Scientist: The binder, a nanobody, covers the N-terminal stretch of its target and a neighbouring patch of strands and helices, where aromatic and acidic side chains mix. The target is a DUF559 domain-containing protein from Salipiger.

Target sequence: MRQSFFQTYDARILRQVPTPAEAQLWQALRRRQLGGAKFRRQAPVGPWLLPFVCARARLAVVLYDDATVRAEAQEMHSGLRARGWRVLWLAEDAVCADPAGALTTIEEALNND

Starting nanobody: QVQLQESGGGLVQAGGSLRLSCAASRSKYRFLGANWYRQPPGMQRELVATITAEDDTKYADSVKGRFTISRDRARNTVYLQMNSLKPEDTGVYYCNADLRRRYMREPNDYWGQGTQVTVSS

A model of the two together, with the target as the first chain:
């Protein structure tokens, strides 16, 4: 019989700390500030915990950086698409460099379905 | 692909010490729980030490008092300090761990390729 300590983890242990870009986006997305859209953060969809979703638009907004593994991102993208989600990928550094431009991109994605 | 990388193995005389290290190839993937396994020549892989996400530790009876598993959260690295080594400790040592990946609800299980430890008489 195999002994394993890998049990179901407490939600506090699994909590993910937002990056500066994620925190900055949330300040602009919360309370329906972007085109009246309701965004939720840390939303479970399948095996993923997405940083931002707008359920009405079926839009998931996710960030990537230089540590992002391409094959893993492709798997996530395809899996979200199979579950009926549109997926918008934003580069971390692009959000930091031009937050207003990032919000414009998100708003365009909300409206172009 | 994310992979765990062991280091610190080698040849040492009985009574000596070695310190093994285990790191993820992507430093942003955070260690939760981790194990060290070993495979002696011609034998099955066996669990040596465990550290939980809460830093609780457990050891195989054959290594208690001689081996210490630990972690450095800042360096995101897991260690196995091996003291008072015996020829019976010879084998390939494997790191096995749960890593939390960005945006995943559940952590994923990963293995390293192993590092050889040889303890001579």
């Amino acid at each position: 019989m195999r002994q394993s300590f890998f049990q179901t983890y407490d939600a506090r242990i699994l909590r993910q700390v937002p990056t500066p870009a994620e925190a900055q986006l949330w300040q602009a997305l919360r309370r329906r500030q972007l085109g009246g859209a309701k965004f939720r953060r840390q939303a479970p969809v399948g095996p993923w915990l997405l940083p931002f979703v707008c359920a009405r638009a079926r839009l998931a907004v996710v960030l990537y950086d230089d540590a992002t593994v391409r094959a893993e991102a492709q798997e996530m993208h395809s899996g979200l698409r199979a579950r009926g989600w549109r997926v918008l990928w934003l580069a971390e550094d692009a959000v930091c460099a031009d937050p207003a431009g990032a919000l414009t991109t998100i708003e365009e994605a909300l409206n172009n379905d | 692909q994310v992979q765990l990388q062991e280091s610190g193995g080698g040849l040492v005389q009985a009574g000596g010490s070695l310190r093994l290290s285990c790191a993820a190839s992507r430093s942003k993937y955070r260690f939760l729980g981790a194990n060290w396994y070993r495979q002696p020549p011609g034998m099955q892989r066996e669990l040596v030490a465990t550290i939980t996400a809460e830093d609780d530790t457990k050891y195989a009876d054959s290594v208690k008092g001689r081996f210490t598993i630990s972690r450095d959260r800042a360096r995101n690295t897991v260690y196995l300090q091996m003291n008072s080594l015996k020829p019976e400790d010879t084998g390939v040592y494997y790191c096995n761990a749960d890593l939390r990946r960005r945006y995943m609800r559940e952590p994923n299980d990963y293995w390293g390729q192993g590092t050889q430890v040889t303890v001579s008489s």

Colleague: The structures and the effects on binding are all computed, not measured. Numbering runs sequentially along each chain, without an antibody scheme. Every change is in the binder, and the partners we name are the target's. Each step is compared with the baseline, the best design so far.

Scientist: Start with R100N/R105T/E106D in CDR3. Arg100 hydrogen-bonds to the target's Leu14 backbone, Arg105 lies against Pro44, Pro47, Trp48 and Leu49, and Glu106 has no lasting partner.

Colleague: That is predicted to bind far worse. No reliable placement emerges; the shorter side chains may fail to span what the arginines cover.

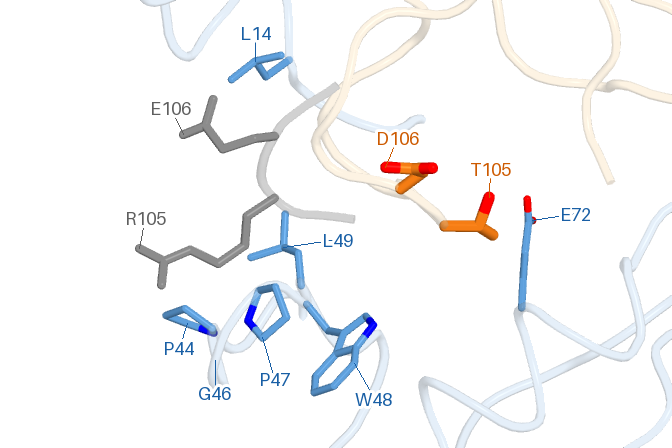
R105T and E106D overlaid on the baseline pose near Leu14 and Pro47, with old side chains gray, new ones orange and target residues blue. Throughout, dashed lines are the polar contacts of just the one model drawn; the text follows the consensus of the predictions, so the two can differ.

Scientist: What about G33D/T52W/R100H/R105F? It replaces the same arginines, plus CDR1's Gly33, which grazes Phe6 and Tyr9, and CDR2's unengaged Thr52.

Colleague: It is a much poorer predicted binder, with an uncertain pose. Rigid rings may substitute badly for flexible arginines, though any of the changes could be responsible.

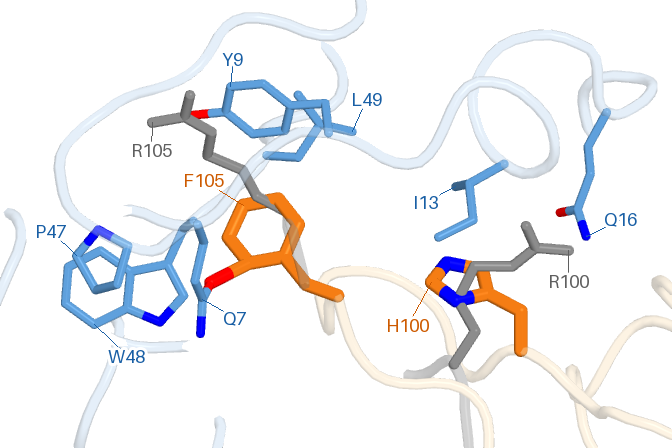
R105F and R100H with the target's Tyr9, Gln16 and Trp48.

Scientist: Next is D98Y/Y103W/R105L. Asp98 touches Phe6 and hydrogen-bonds to Tyr9. Tyr103 sits against Pro51 and Met76, bonding to Glu22 and the Leu63 backbone.

Colleague: Predicted binding is worse. The geometry is unsettled, but tryptophan lacks tyrosine's hydroxyl, which plausibly matters beside Glu22.

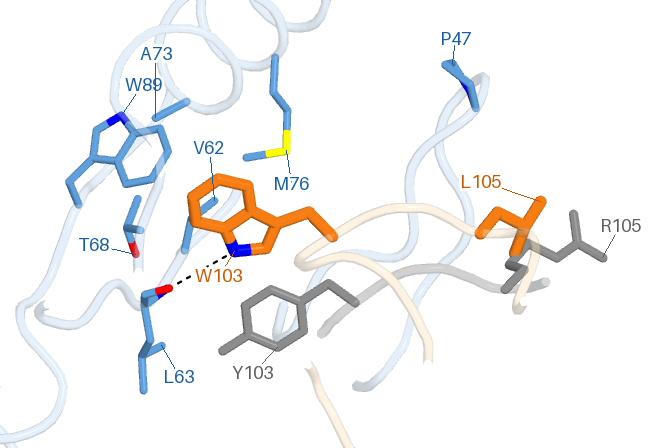
Y103W and R105L with the target's Pro47, Leu63 and Met76.

Scientist: And R26Y/Y29S/L32R, all in CDR1? Arg26 rests on Val69, Tyr29 hydrogen-bonds to Glu72, and Leu32 leans on Tyr9.

Colleague: This one is also predicted to bind worse. With no dependable pose, I can only suspect lost packing against Tyr9 and Glu72.

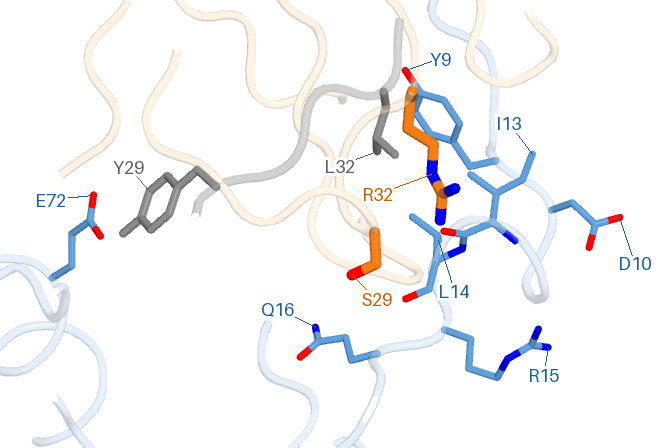
L32R and Y29S overlaid on the baseline pose, with the target's Tyr9 and Glu72.

Scientist: R26D/L32I/Y103W/D109G revisits the positions touching Val69, Tyr9 and Glu22, and adds Asp109, which brushes Phe6.

Colleague: It makes a poorer predicted binder. The nanobody shifts, and Asp26 and Gly109 hold nothing. Trp103 packs against Val62, Met76 and Trp89 but drops the bonds to Glu22 and Leu63, suggesting that bulk cannot replace polar anchoring.

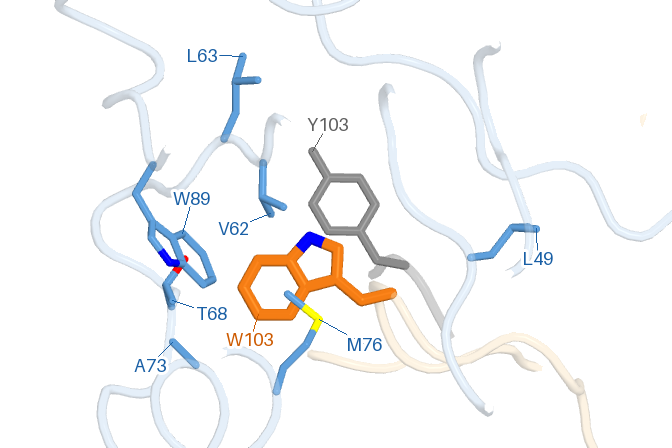
Y103W with the target's Val62, Leu63, Met76 and Trp89.

Scientist: How does R102Y/P107G fare? Arg102 forms salt bridges with Glu22, Asp65 and Glu92, while Pro107 lies on Tyr9 and Leu14.

Colleague: It is predicted to bind much worse, and its position is unclear. The acidic cluster probably misses its positive partner, and glycine may loosen the loop.

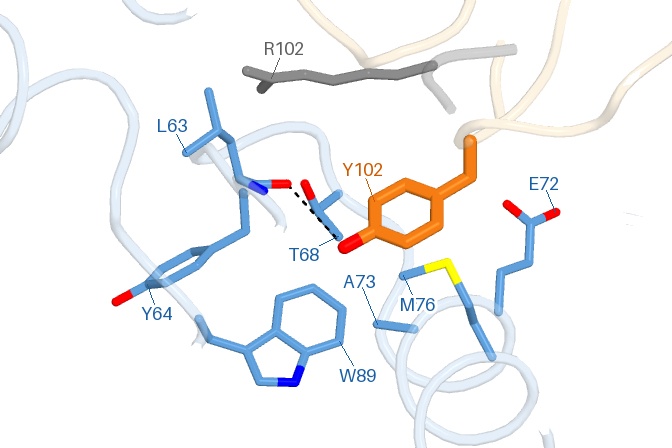
R102Y with the target's Leu63, Tyr64 and Glu72.

Scientist: Now K28G/D98E/N108G/D109E. Lys28 pairs with Asp65, Asp98 bonds to Tyr9, Asn108 is free, and Asp109 skims Phe6.

Colleague: Predicted binding is about the same, so the baseline stays. Glu98 keeps the Tyr9 bond and Glu109 pairs with Arg2, perhaps offsetting the lost lysine bridge.

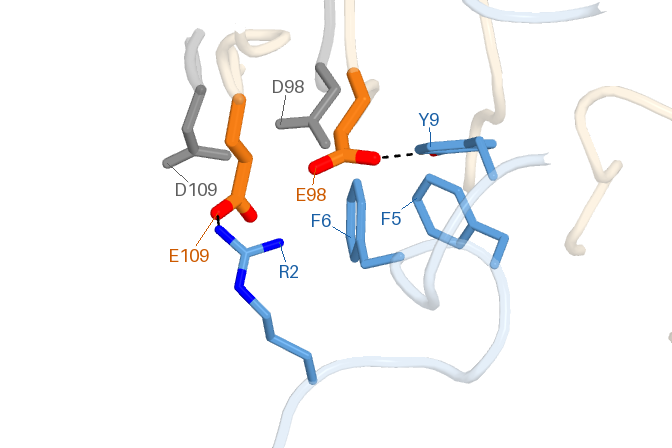
D98E and D109E with the target's Arg2, Phe6 and Tyr9.

Scientist: Then T52N/M104Y? Thr52 has no regular partner; Met104 lies on Trp48 and bonds to Gln16 through its backbone.

Colleague: The pair is predicted to bind better and becomes the baseline. Asn52 meets Phe6. Tyr104 keeps methionine's contacts, packs against Glu72 and Met76, and hydrogen-bonds to Trp48, Glu75 and the Glu72 backbone. A ring with a polar tip seems suited to this mixed surface, though Asn52 may contribute.

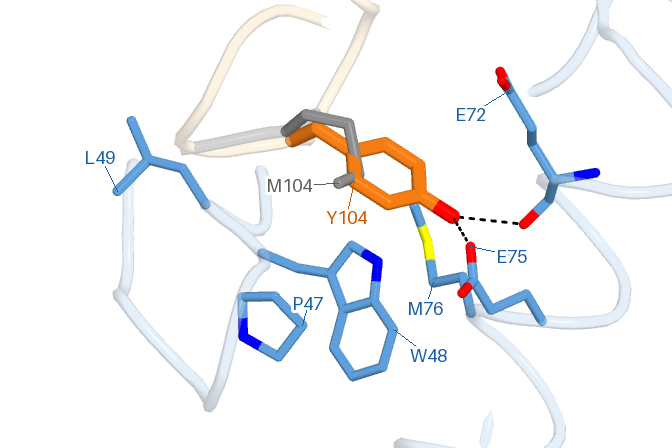
M104Y with the target's Trp48, Glu72, Glu75 and Met76.

Scientist: From there, take Y29R/L32F/A34I/D98Y. Tyr29 touches Val69 and Glu72, Leu32 touches Tyr9, and Ala34 has no partner. Asp98 now pairs with Arg2 besides bonding to Tyr9.

Colleague: The result is a poorer predicted binder. Arg29 bridges to Glu72 and Phe32 spreads onto Ile13 and Leu14, but Tyr98 loses its hold. Giving up aspartate's polar contacts may outweigh those gains.

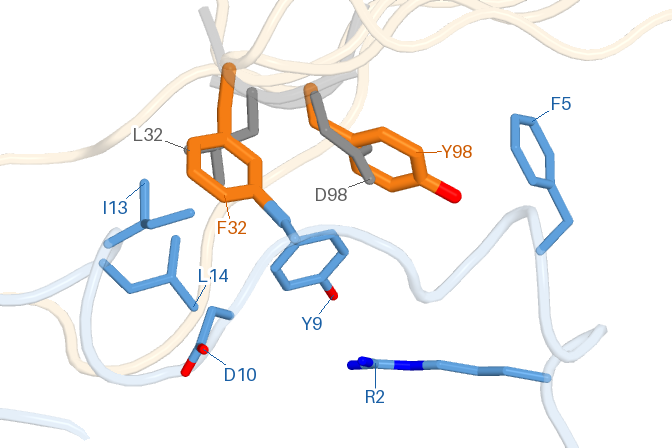
L32F and D98Y with the target's Arg2, Tyr9, Ile13 and Leu14.

Scientist: What of K28N/R30N/D109E? Lys28 contacts Asp65 and Ala67; Arg30 and Asp109 have no firm contacts here.

Colleague: It is a better predicted binder, so all three carry forward. Asn28 keeps only Ala67, and Asn30 and Glu109 stay free. Arg26 now bonds to Glu72 and the Ala67 backbone as Tyr29 lets go. That CDR1 rearrangement may help, but the new side chains' own contacts don't explain the gain.

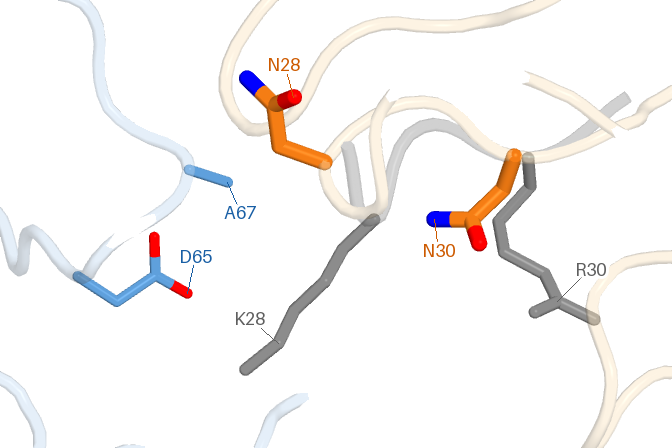
K28N and R30N with the target's Asp65 and Ala67.

Scientist: Consider Y29T/G33A/A97I/R102N. Tyr29 grazes Glu72, Gly33 and Ala97 graze Phe5, and Arg102 holds the acidic cluster.

Colleague: That variant is predicted to bind far worse, with no convincing pose. Asparagine is short and neutral, so lost salt bridges are a likely contributor.

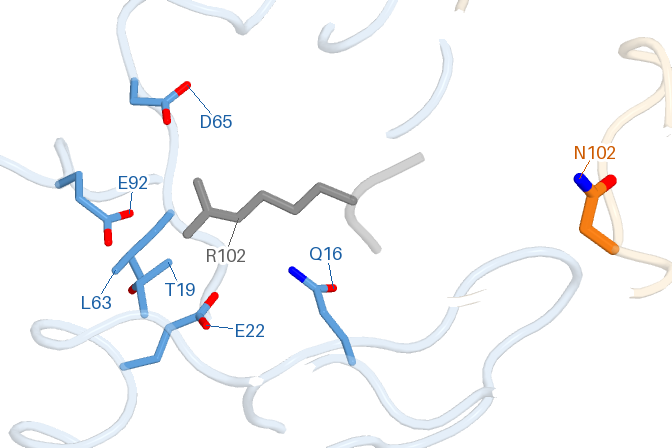
R102N overlaid on the baseline pose, with the target's Glu22, Asp65 and Glu92.

Scientist: And R101K/R105Q? Arg101 pairs with Glu72, and Arg105 covers Pro44, Pro47, Trp48 and Leu49.

Colleague: Together they are predicted to bind worse. Gln105 preserves the packing and adds a bond to the Trp48 backbone, but the binder shifts and Lys101 hardly reaches Glu72. Losing that bridge may be the cost.

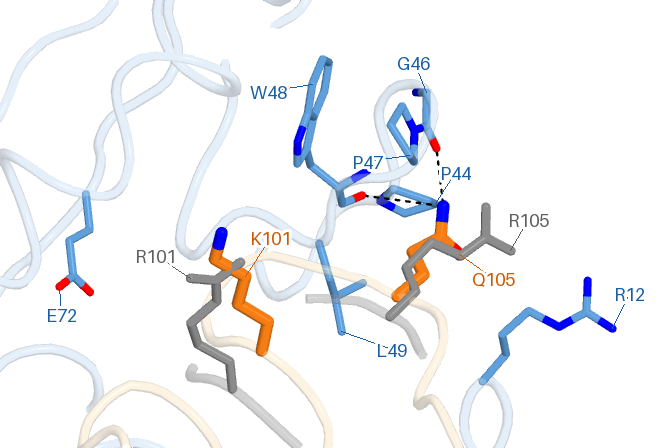
R105Q and R101K with the target's Pro47, Trp48 and Glu72.

Scientist: Next comes N28H/Y29F/R102W/P107S. Asn28 touches Ala67, Tyr29 skims Glu72, Arg102 bridges the acids, and Pro107 rests on Tyr9.

Colleague: Here we get a poorer predicted binder. His28 bonds to Asp65, but Phe29 and Ser107 are disengaged. Trp102 lies against Gln16 and Thr19 and forms no salt bridge, again suggesting this position needs charge.

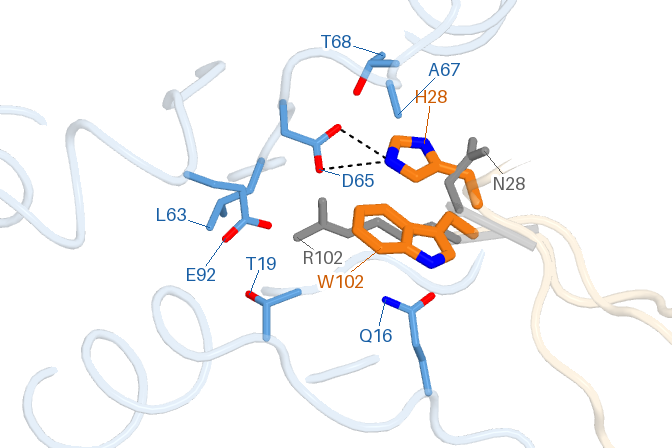
R102W and N28H with the target's Gln16, Thr19, Asp65 and Glu92.

Scientist: How about R26K/R100K/R105N? Arg26 holds Ala67 and Glu72, Arg100 bonds to the Leu14 backbone, and Arg105 lines the patch around Trp48.

Colleague: Conservative as the lysines look, it is predicted to bind much worse. Lys26 keeps Glu72, but Lys100 loses the backbone bond, and Asn105 retains only its backbone link to Pro47. Reach and hydrogen-bond geometry seem to matter beyond charge.

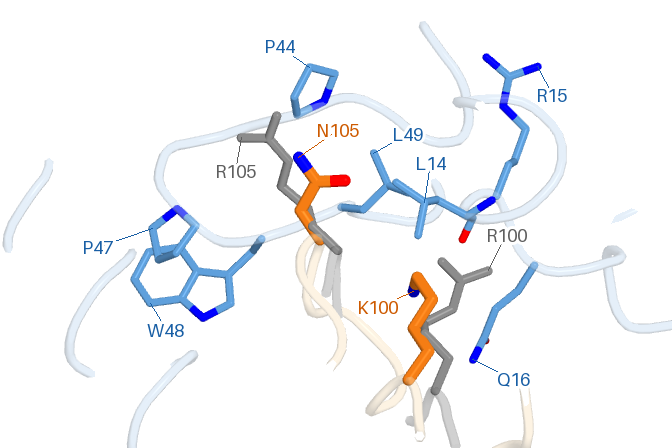
R105N and R100K with the target's Leu14, Pro47 and Trp48.

Scientist: Now G33I/T57S/R101K/R105Q. Gly33 brushes Phe5 and Tyr9, Thr57 is free, and the arginines contact Glu72 and the Trp48 patch.

Colleague: This is a better predicted binder and the new baseline. Ile33 packs against Tyr9, Ser57 grazes Phe6, Lys101 keeps the Glu72 bridge, and Gln105 covers its patch. The binder's framework Leu47 gains Ser4 and Phe5. Since R101K/R105Q alone fell short, the added pair makes the difference, plausibly by seating the binder against the target's N-terminal stretch.

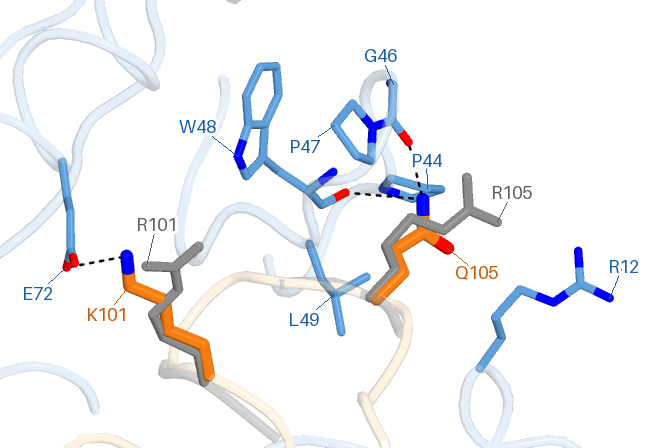
R105Q and R101K with the target's Pro44, Trp48, Leu49 and Glu72.

Scientist: What happens with N35R/R100L/Y103S? Asn35 lightly touches Arg2, Gln3 and Ser4. Arg100 bonds to the Ala11 and Leu14 backbones, and Tyr103 sits between Glu22, Pro51 and Met76.

Colleague: Predicted binding is far worse, and the placement is doubtful. Serine probably leaves the tyrosine's space unfilled, and leucine's side chain cannot donate hydrogen bonds.

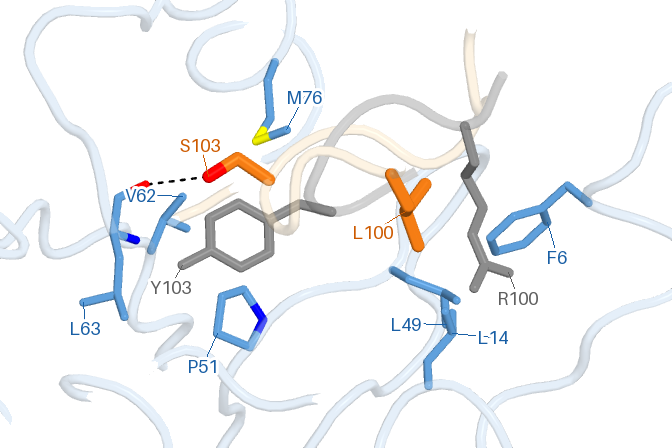
Y103S and R100L with the target's Leu14, Pro51 and Met76.

Scientist: And N35S/R100L, which leaves Tyr103 in place? It changes the same light contact near Arg2 and the same backbone-bonding arginine.

Colleague: It too is a far poorer predicted binder. Ser35 only skims Arg2, Leu100 merely packs against Leu14, and the binder moves. Every Arg100 replacement has accompanied a large predicted loss, which implicates its hydrogen bonds, although it is never changed alone.

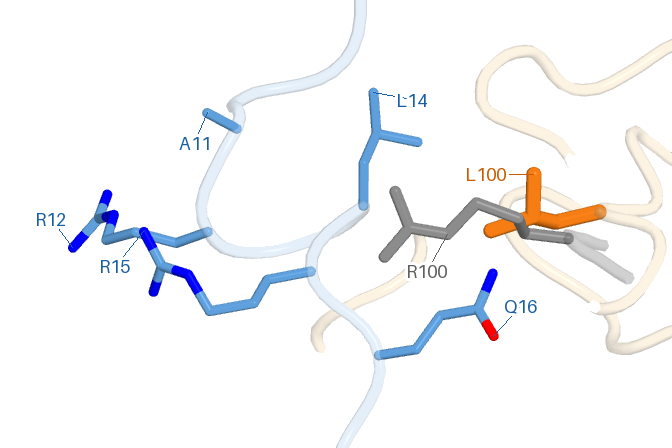
R100L with the target's Ala11, Leu14 and Gln16.

Scientist: Then I33N/N35K/A97K? Ile33 lies on Tyr9, while Asn35 and Ala97 just reach Arg2.

Colleague: This is predicted to bind far worse. None of the new residues makes lasting contact, and the pose moves, pulling the binder's Leu32 and Leu47 off the target. Lysines near Arg2 may be repelled, and asparagine gives up isoleucine's nonpolar packing.

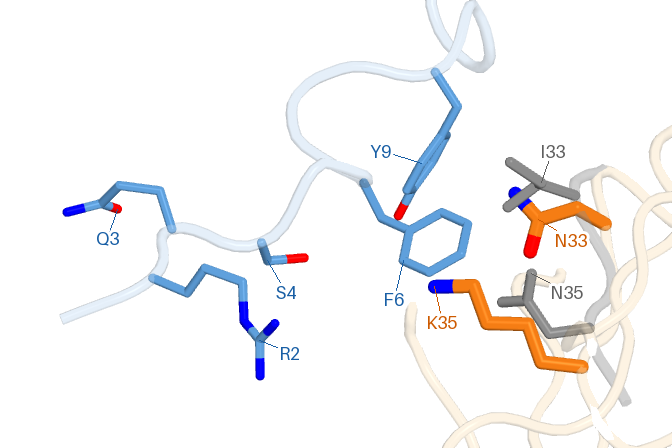
I33N and N35K with the target's Arg2, Gln3 and Tyr9.

Scientist: Which design is best overall, and what does this target want?

Colleague: The one combining T52N/M104Y, K28N/R30N/D109E and G33I/T57S/R101K/R105Q. It is predicted to bind far better than the start, with a confidently modelled interface.

Final nanobody: QVQLQESGGGLVQAGGSLRLSCAASRSNYNFLIANWYRQPPGMQRELVATINAEDDSKYADSVKGRFTISRDRARNTVYLQMNSLKPEDTGVYYCNADLRKRYYQEPNEYWGQGTQVTVSS

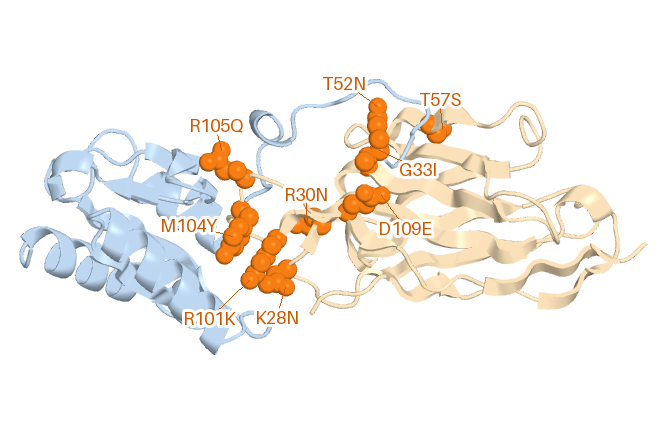
The final complex, with the target pale blue, the binder pale orange and side chains that differ from the start as orange spheres.

Colleague: The predictions favor a CDR3 anchored by Arg100 on the target's Ala11 and Leu14 backbones, Arg102 among Glu22, Asp65 and Glu92, and Tyr103 combining packing with hydrogen bonds. They favor tyrosine at 104 against Trp48, a long polar side chain at 105, and positive charges at 26 and 101 for Glu72. Along the target's N-terminal stretch, they favor nonpolar residues at binder positions 32 and 33 and an acid at 98 for Arg2 and Tyr9.

Because the changes come in groups, these single-position preferences are inferences. Still, the predictions argue against replacing Arg100, Arg102 or Tyr103, using side chains shorter than glutamine at 105, or adding positive charge near the target's Arg2.